Nanobody edits against a cyanophycin synthase-like protein

An isoleucine on a loop of the target is the landmark of this site: the starting nanobody gathers tyrosine and leucine side chains around it and hydrogen-bonds to its backbone. The target is the cyanophycin synthase-like N-terminal domain-containing protein of Slackia heliotrinireducens. All structures and binding effects here are predicted by computation, and none has been measured.

Target sequence: MVEVSPDHAVIVVEGYIVRPERIIANVRVTHARFAITTPQLLEEVLKRYPRLMQHACINDVGPTFAAVADHTSLPHLLEHMVIEDQVAHHAEVGIPDELAEQGVTSGKFLGATRWTDRDALTARVEVSYLDDRAALRAFRDAIRCLNCILLA

Starting nanobody: QVQLQESGGGLEQAGDSLRLSCAASGLTLGRYVMGWFRQAPGKEREFVAYISSSGSNTYYTNSVKGRFTISRDNAKNTVYLQMNSLKPEDTAVYYCARLGAEDHSNSDWGYDYWGQGTQVTVSS

Numbering runs sequentially along each chain, with no antibody scheme. That isoleucine is target I58, and the binder's CDR1 and CDR2 meet the same loop from D60 to P63. CDR3 lies along the target strand from F109 to R114 and reaches target H76 on a helix. Each round edits the baseline, meaning the best design so far.

Round 1 makes H104→I/G110→I, and the result is expected to be a much weaker binder. In the baseline, binder H104 rests against target H76 and pairs its backbone with target T113, while binder G110 just grazes target A112 and R114. The variant cannot be placed reliably on the target, so there are no new contacts to read, and either edit could be responsible.

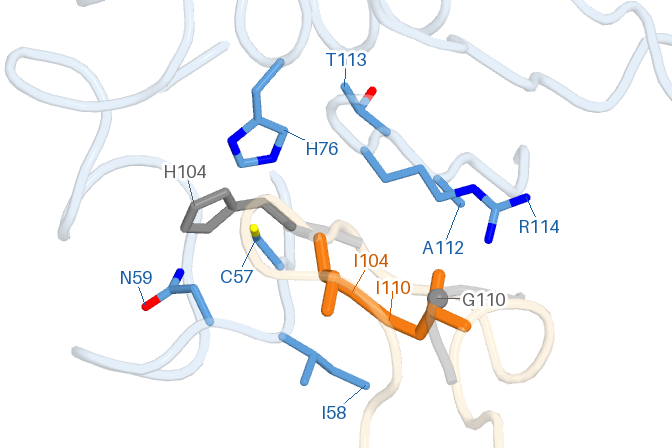
H104→I/G110→I, with old side chains in gray, new ones in orange, and target residues including H76, T113 and R114 in blue. Throughout, dashed lines are the polar contacts of just the one model drawn; the text counts only contacts that most of the models share.

Round 2 tries N106→I/S107→Y, which is expected to give a weaker binder. Binder N106 hydrogen-bonds to the backbone of target F109 and G111. Isoleucine has no polar group for that job and contacts target I58 instead. The new tyrosine keeps the contact with target L110 and adds packing and a hydrogen bond to target K108, apparently too little compensation.

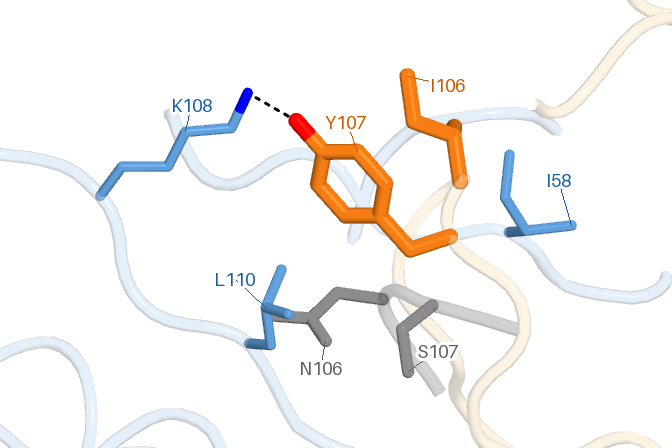
N106→I/S107→Y near target I58, K108 and L110, with the old binder laid onto the new pose.

With S105→V/S107→V, round 3 is expected to yield a weaker binder. Binder S105 bridges loop and strand, pairing its backbone with target I58 and hydrogen-bonding to the backbone of target G111. Valine there only brushes target L110 and G111. Binder V107 still sits against target L110, so position 105 is the likelier cause. The starting design remains the baseline.

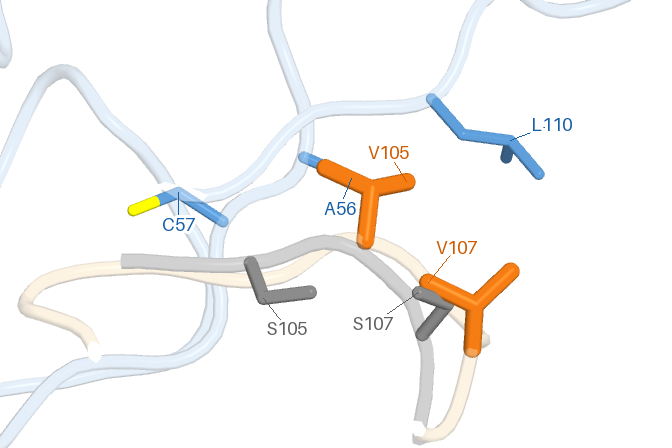
S105→V/S107→V near target A56, C57 and L110, with the old binder overlaid on the new pose.

Round 4 makes H104→F alone, and this design is expected to be a stronger binder. Phenylalanine keeps the contact with target H76 and the backbone bond to T113, and it also reaches target C57 and N59. The larger, less polar ring probably fills the space between helix and loop more completely. F104 enters the baseline.

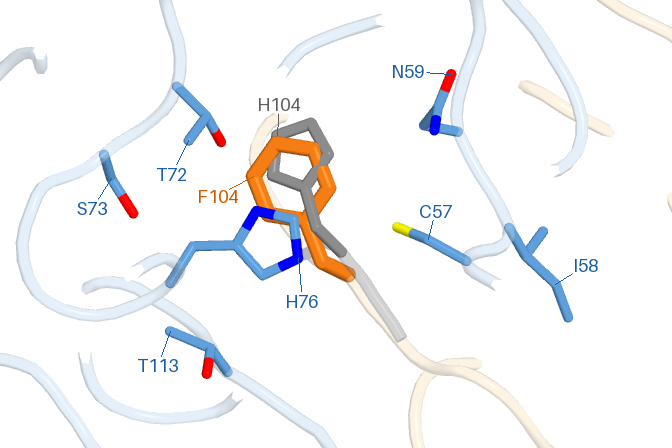
H104→F among target C57, N59, H76 and T113.

In round 5, S53→R/S105→E is expected to make a much weaker binder. Arginine trades the serine's side-chain hydrogen bond to target D60 for a salt bridge, which looks reasonable. Glutamate, however, loses the bonds that binder S105 makes to target I58 and G111. Its neighbors suffer too: binder F104 lets go of target C57 and N59, and binder D103 stops packing against target R114. As with valine, the likely problem is a spot with room for little more than serine.

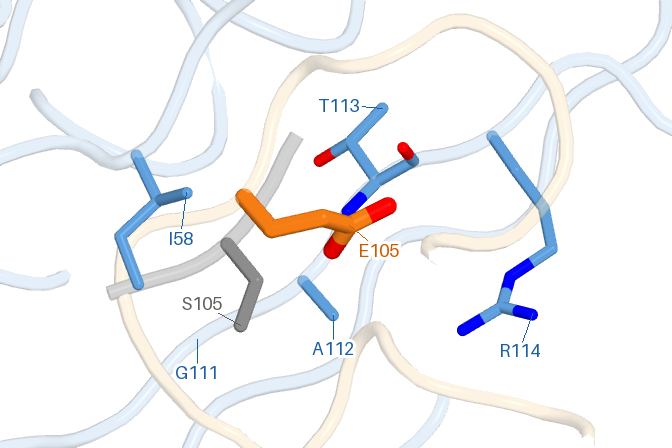
S105→E beside target I58 and the strand from G111 to R114.

Round 6 combines F104→L/G110→V, and a much weaker binder is expected. No dependable bound structure emerges. Leucine may be a poor substitute for the flat ring against target C57, N59 and H76, or valine may intrude where glycine passes close to target A112. This resembles round 1, and again the effects cannot be separated.

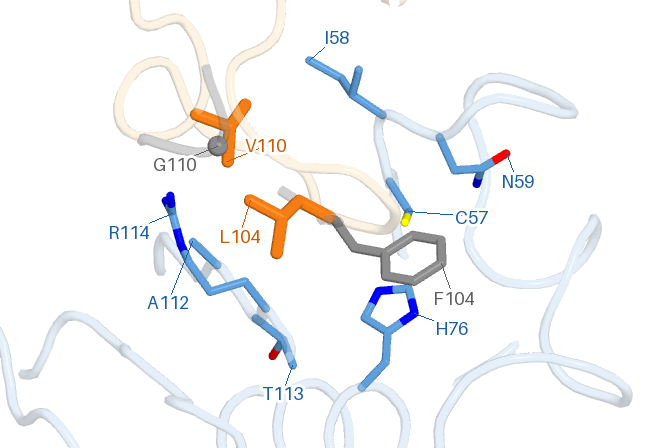
F104→L/G110→V with target C57, N59, H76 and A112.

The round 7 design, S52→H/G110→Q, is expected to be a much weaker binder. In the baseline, binder S52 lies against target D60 and binder G110 skims target A112; with both enlarged, the binding position becomes uncertain. Since F104 is intact this time, suspicion grows that CDR3 needs the small size or backbone freedom of glycine, although histidine crowding target D60 could also explain it.

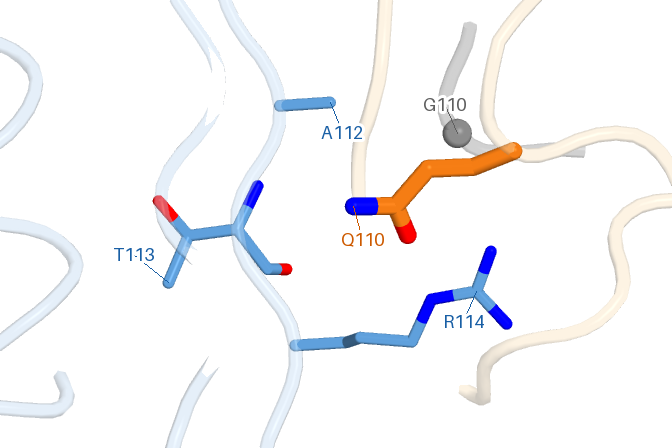
G110→Q next to target A112, T113 and R114.

Round 8 brings V33→I/N57→I, expected to produce a stronger binder. Binder I33 extends valine's contact with target D60 to N59. Binder N57 by now has only glancing contact with the loop, whereas isoleucine settles against target V61. Elsewhere, binder F47 meets target I58, binder A101 meets target D60, and binder Y50 bonds to the backbone of target N59, while binder Y59 and E102 give up some contacts. A closer fit around the loop plausibly explains the gain, and both edits are carried forward.

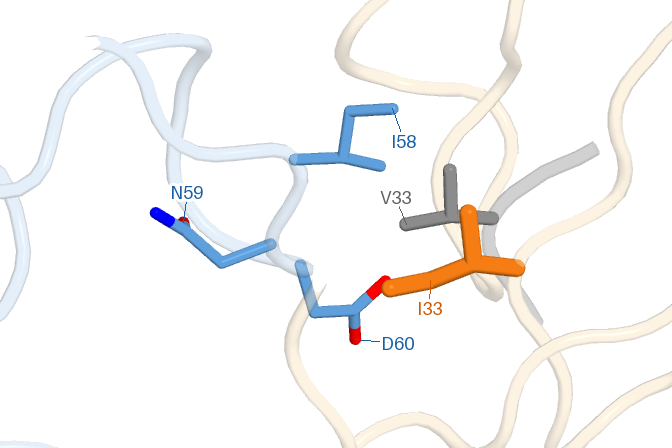
V33→I against target I58, N59 and D60.

Round 9 tests N106→L by itself, and the variant is expected to be a much weaker binder. Leucine finds target A56 and I58 but abandons the hydrogen bonds to target F109 and G111 and the packing against L110. The two side chains are similar in size, which suggests that the amide's grip on the strand backbone is worth more than added hydrophobic contact.

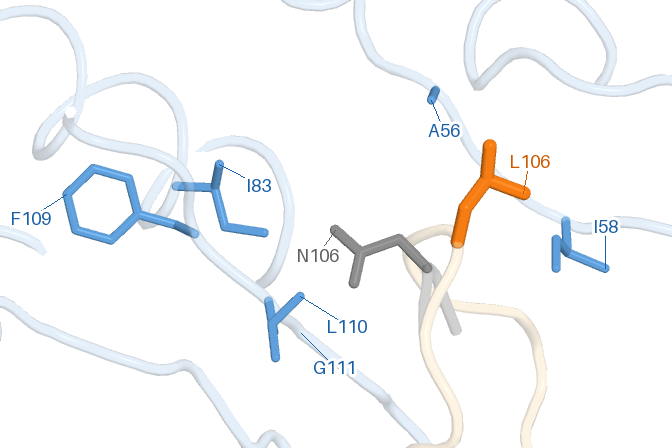
N106→L among target A56, I58, F109, L110 and G111.

After G100→Y/Y111→F in round 10, the nanobody is expected to be a stronger binder. Binder Y111 hardly reaches target I58 and R114, whereas phenylalanine packs properly against I58, although binder F47 loses its contact there. Dropping the hydroxyl may suit this nonpolar neighbor. Binder position 100 has no consistent target contact before or after, but tyrosine could still shape CDR3, so neither edit gets sole credit. Both join the baseline.

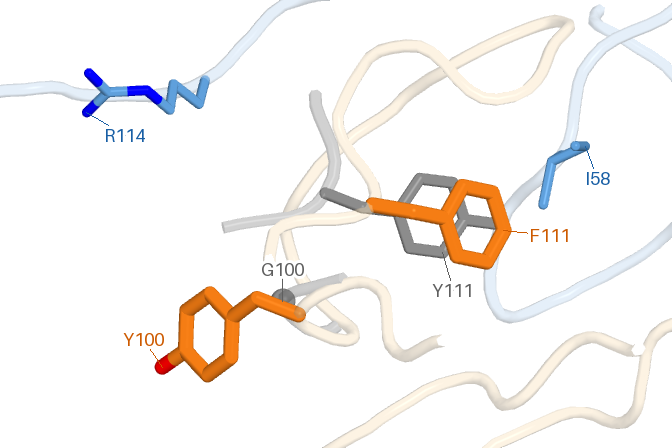
G100→Y/Y111→F with target I58 and R114.

Round 11 introduces Y59→D/F104→D, and the expectation is a much weaker binder. Binder D59 scarcely reaches target P63, on which the tyrosine rests, and binder D104 loses target H76 and the backbone bond to T113. The nanobody shifts, breaking the salt bridge from binder E102 to target R118 and some packing on target I58 and D60. Short, charged side chains seem ill suited to surfaces that rings had covered.

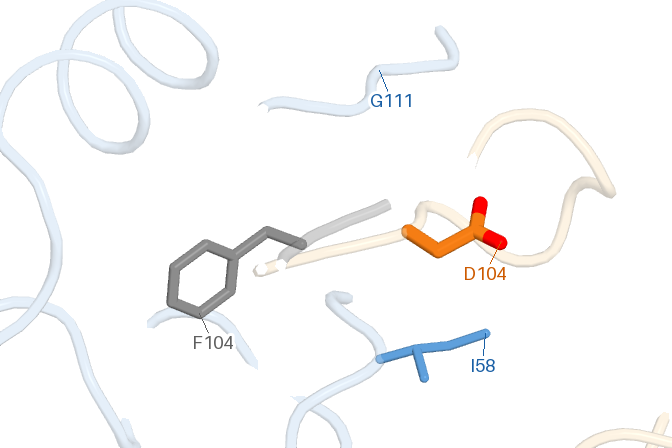
F104→D near target I58 and G111, with the old binder superposed on the new pose.

Round 12, I33→F, is expected to give a much weaker binder. In the baseline, binder I33 nestles against target I58, N59 and D60, but the variant has no trustworthy placement to compare. Valine and isoleucine both fit here, so the natural inference is that a rigid ring is too bulky.

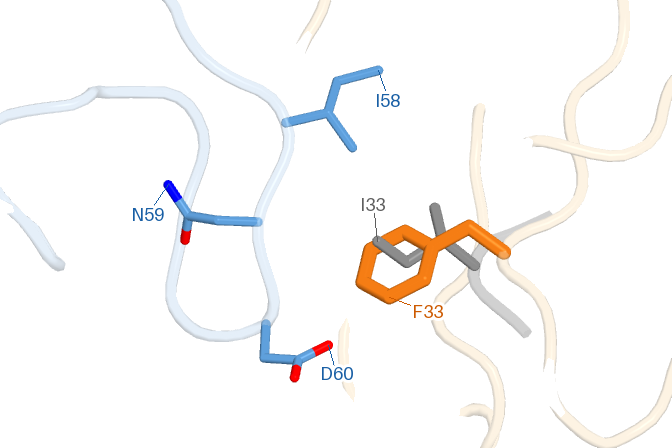
I33→F beside target I58, N59 and D60.

Round 13 pairs I57→S/F104→H, for what is expected to be a much weaker binder. Binder I57 only skims target V61 and G62 in this baseline, and serine's touch on V61 is similarly light. The clearer change is at binder position 104, where histidine keeps target C57 and H76 but loses N59 and the backbone bond to T113.

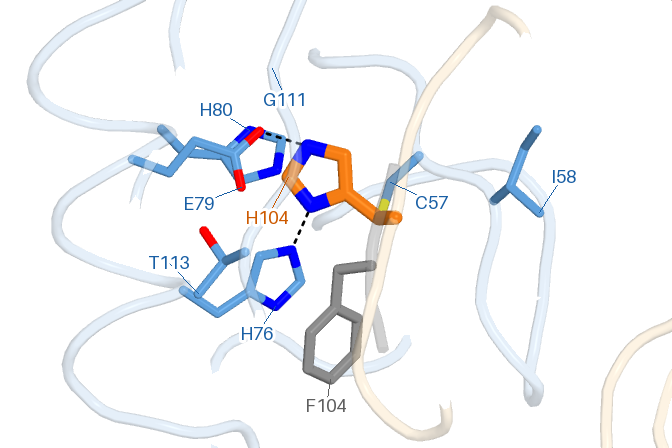
F104→H with target C57, H76, E79 and T113.

In round 14 the edit is N106→S, and the design is expected to be a much weaker binder. Serine stays polar but makes none of asparagine's bonds to target F109 and G111, merely brushing target I58 and K108. Binder F104 also loses its backbone bond to target T113. Taken with leucine, this suggests that the position needs both the reach and the hydrogen-bonding groups of asparagine.

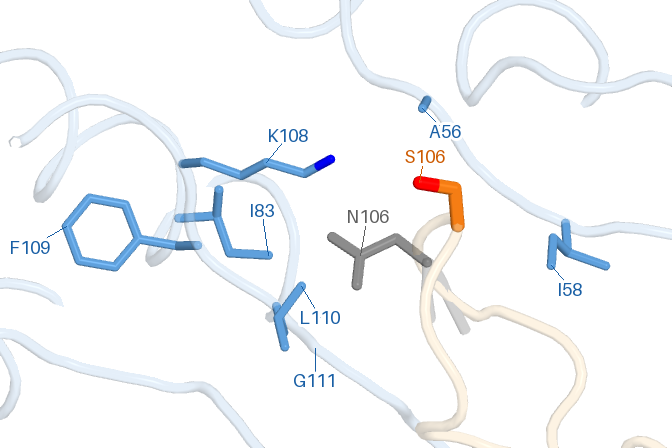
N106→S near target I58, K108, F109 and G111.

Round 15 makes F104→H on its own, which is expected to leave a much weaker binder. Histidine holds target H76 and the backbone bond to T113 but gives up C57 and N59. This mirrors round 4 and points to the ring's packing against the loop as the advantage. It also shows that the histidine could account for round 13 without help from the serine.

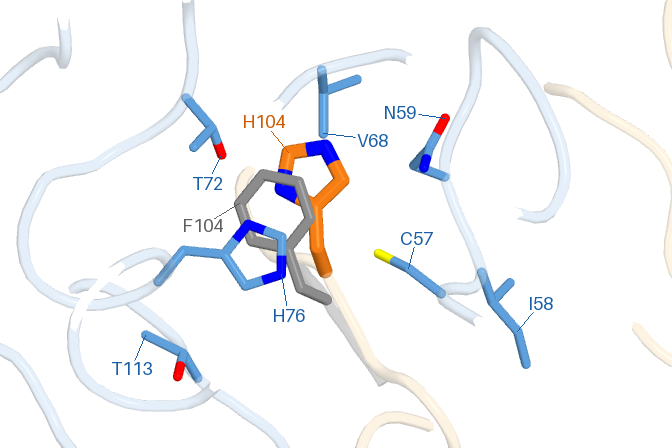
F104→H among target C57, N59, H76 and T113.

Round 16 applies L99→M/A101→P, and the result is expected to be a stronger binder. Methionine lies against target I58 and proline against target D60, just as their predecessors do, so the direct contacts do not explain the gain. Nearby, binder F47 returns to target I58, binder I57 rests on target G62, and binder S105 regains its bond to the backbone of target G111. Proline may stiffen CDR3, or flexible methionine may ease the fit. Both edits are kept.

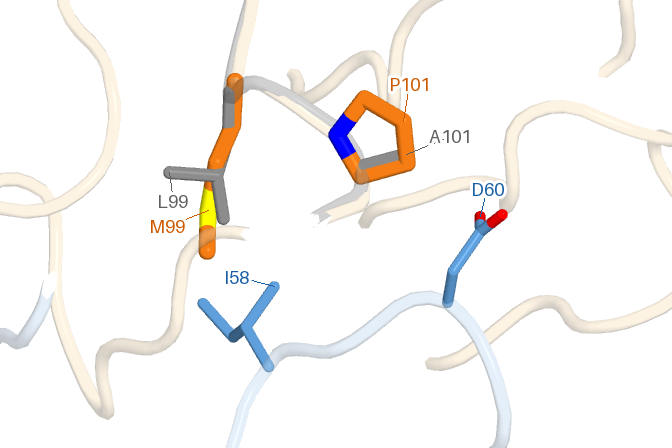
L99→M/A101→P against target I58 and D60.

The best design overall is the round 16 nanobody, which carries V33→I/N57→I/L99→M/G100→Y/A101→P/H104→F/Y111→F. It is expected to be a much stronger binder than the start, and its interface is modelled with confidence.

Final nanobody: QVQLQESGGGLEQAGDSLRLSCAASGLTLGRYIMGWFRQAPGKEREFVAYISSSGSITYYTNSVKGRFTISRDNAKNTVYLQMNSLKPEDTAVYYCARMYPEDFSNSDWGFDYWGQGTQVTVSS

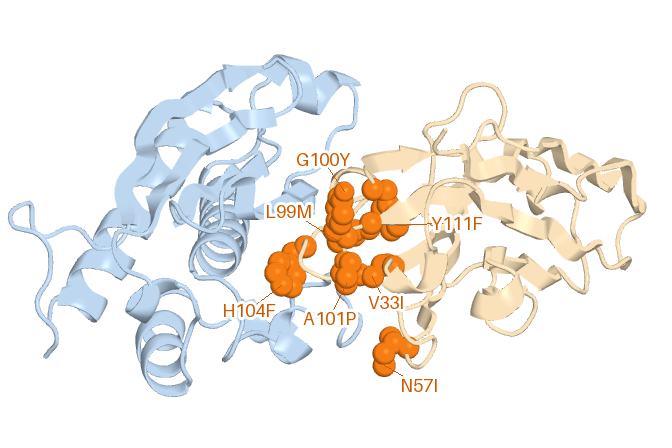
The whole final complex, with the target in pale blue, the binder in pale orange, and side chains that differ from the start as orange spheres.

The predictions favor a binder that hydrogen-bonds to this target's backbone and wraps its I58 loop in well-fitted nonpolar side chains. The core is binder positions 104 to 106: phenylalanine against target C57, N59 and H76, a small serine linking target I58 to G111, and asparagine bonding to target F109 and G111. Around target I58, the favored design places binder F47, Y50, M99 and F111, with I33, I57 and P101 further along the loop, though the edits among these gain only as pairs. Binder W109 on the target's strands and the salt bridge from binder D103 to target R114 are present at both start and finish, but neither residue is ever edited.

The predictions argue against histidine at binder position 104, an aromatic ring at 33, and trading the amide at 106 for a hydrophobic or shorter side chain. Less directly, because the evidence comes from paired edits, they disfavor aliphatic or acidic residues at 104, anything larger than serine at 105, and replacing the glycine at 110.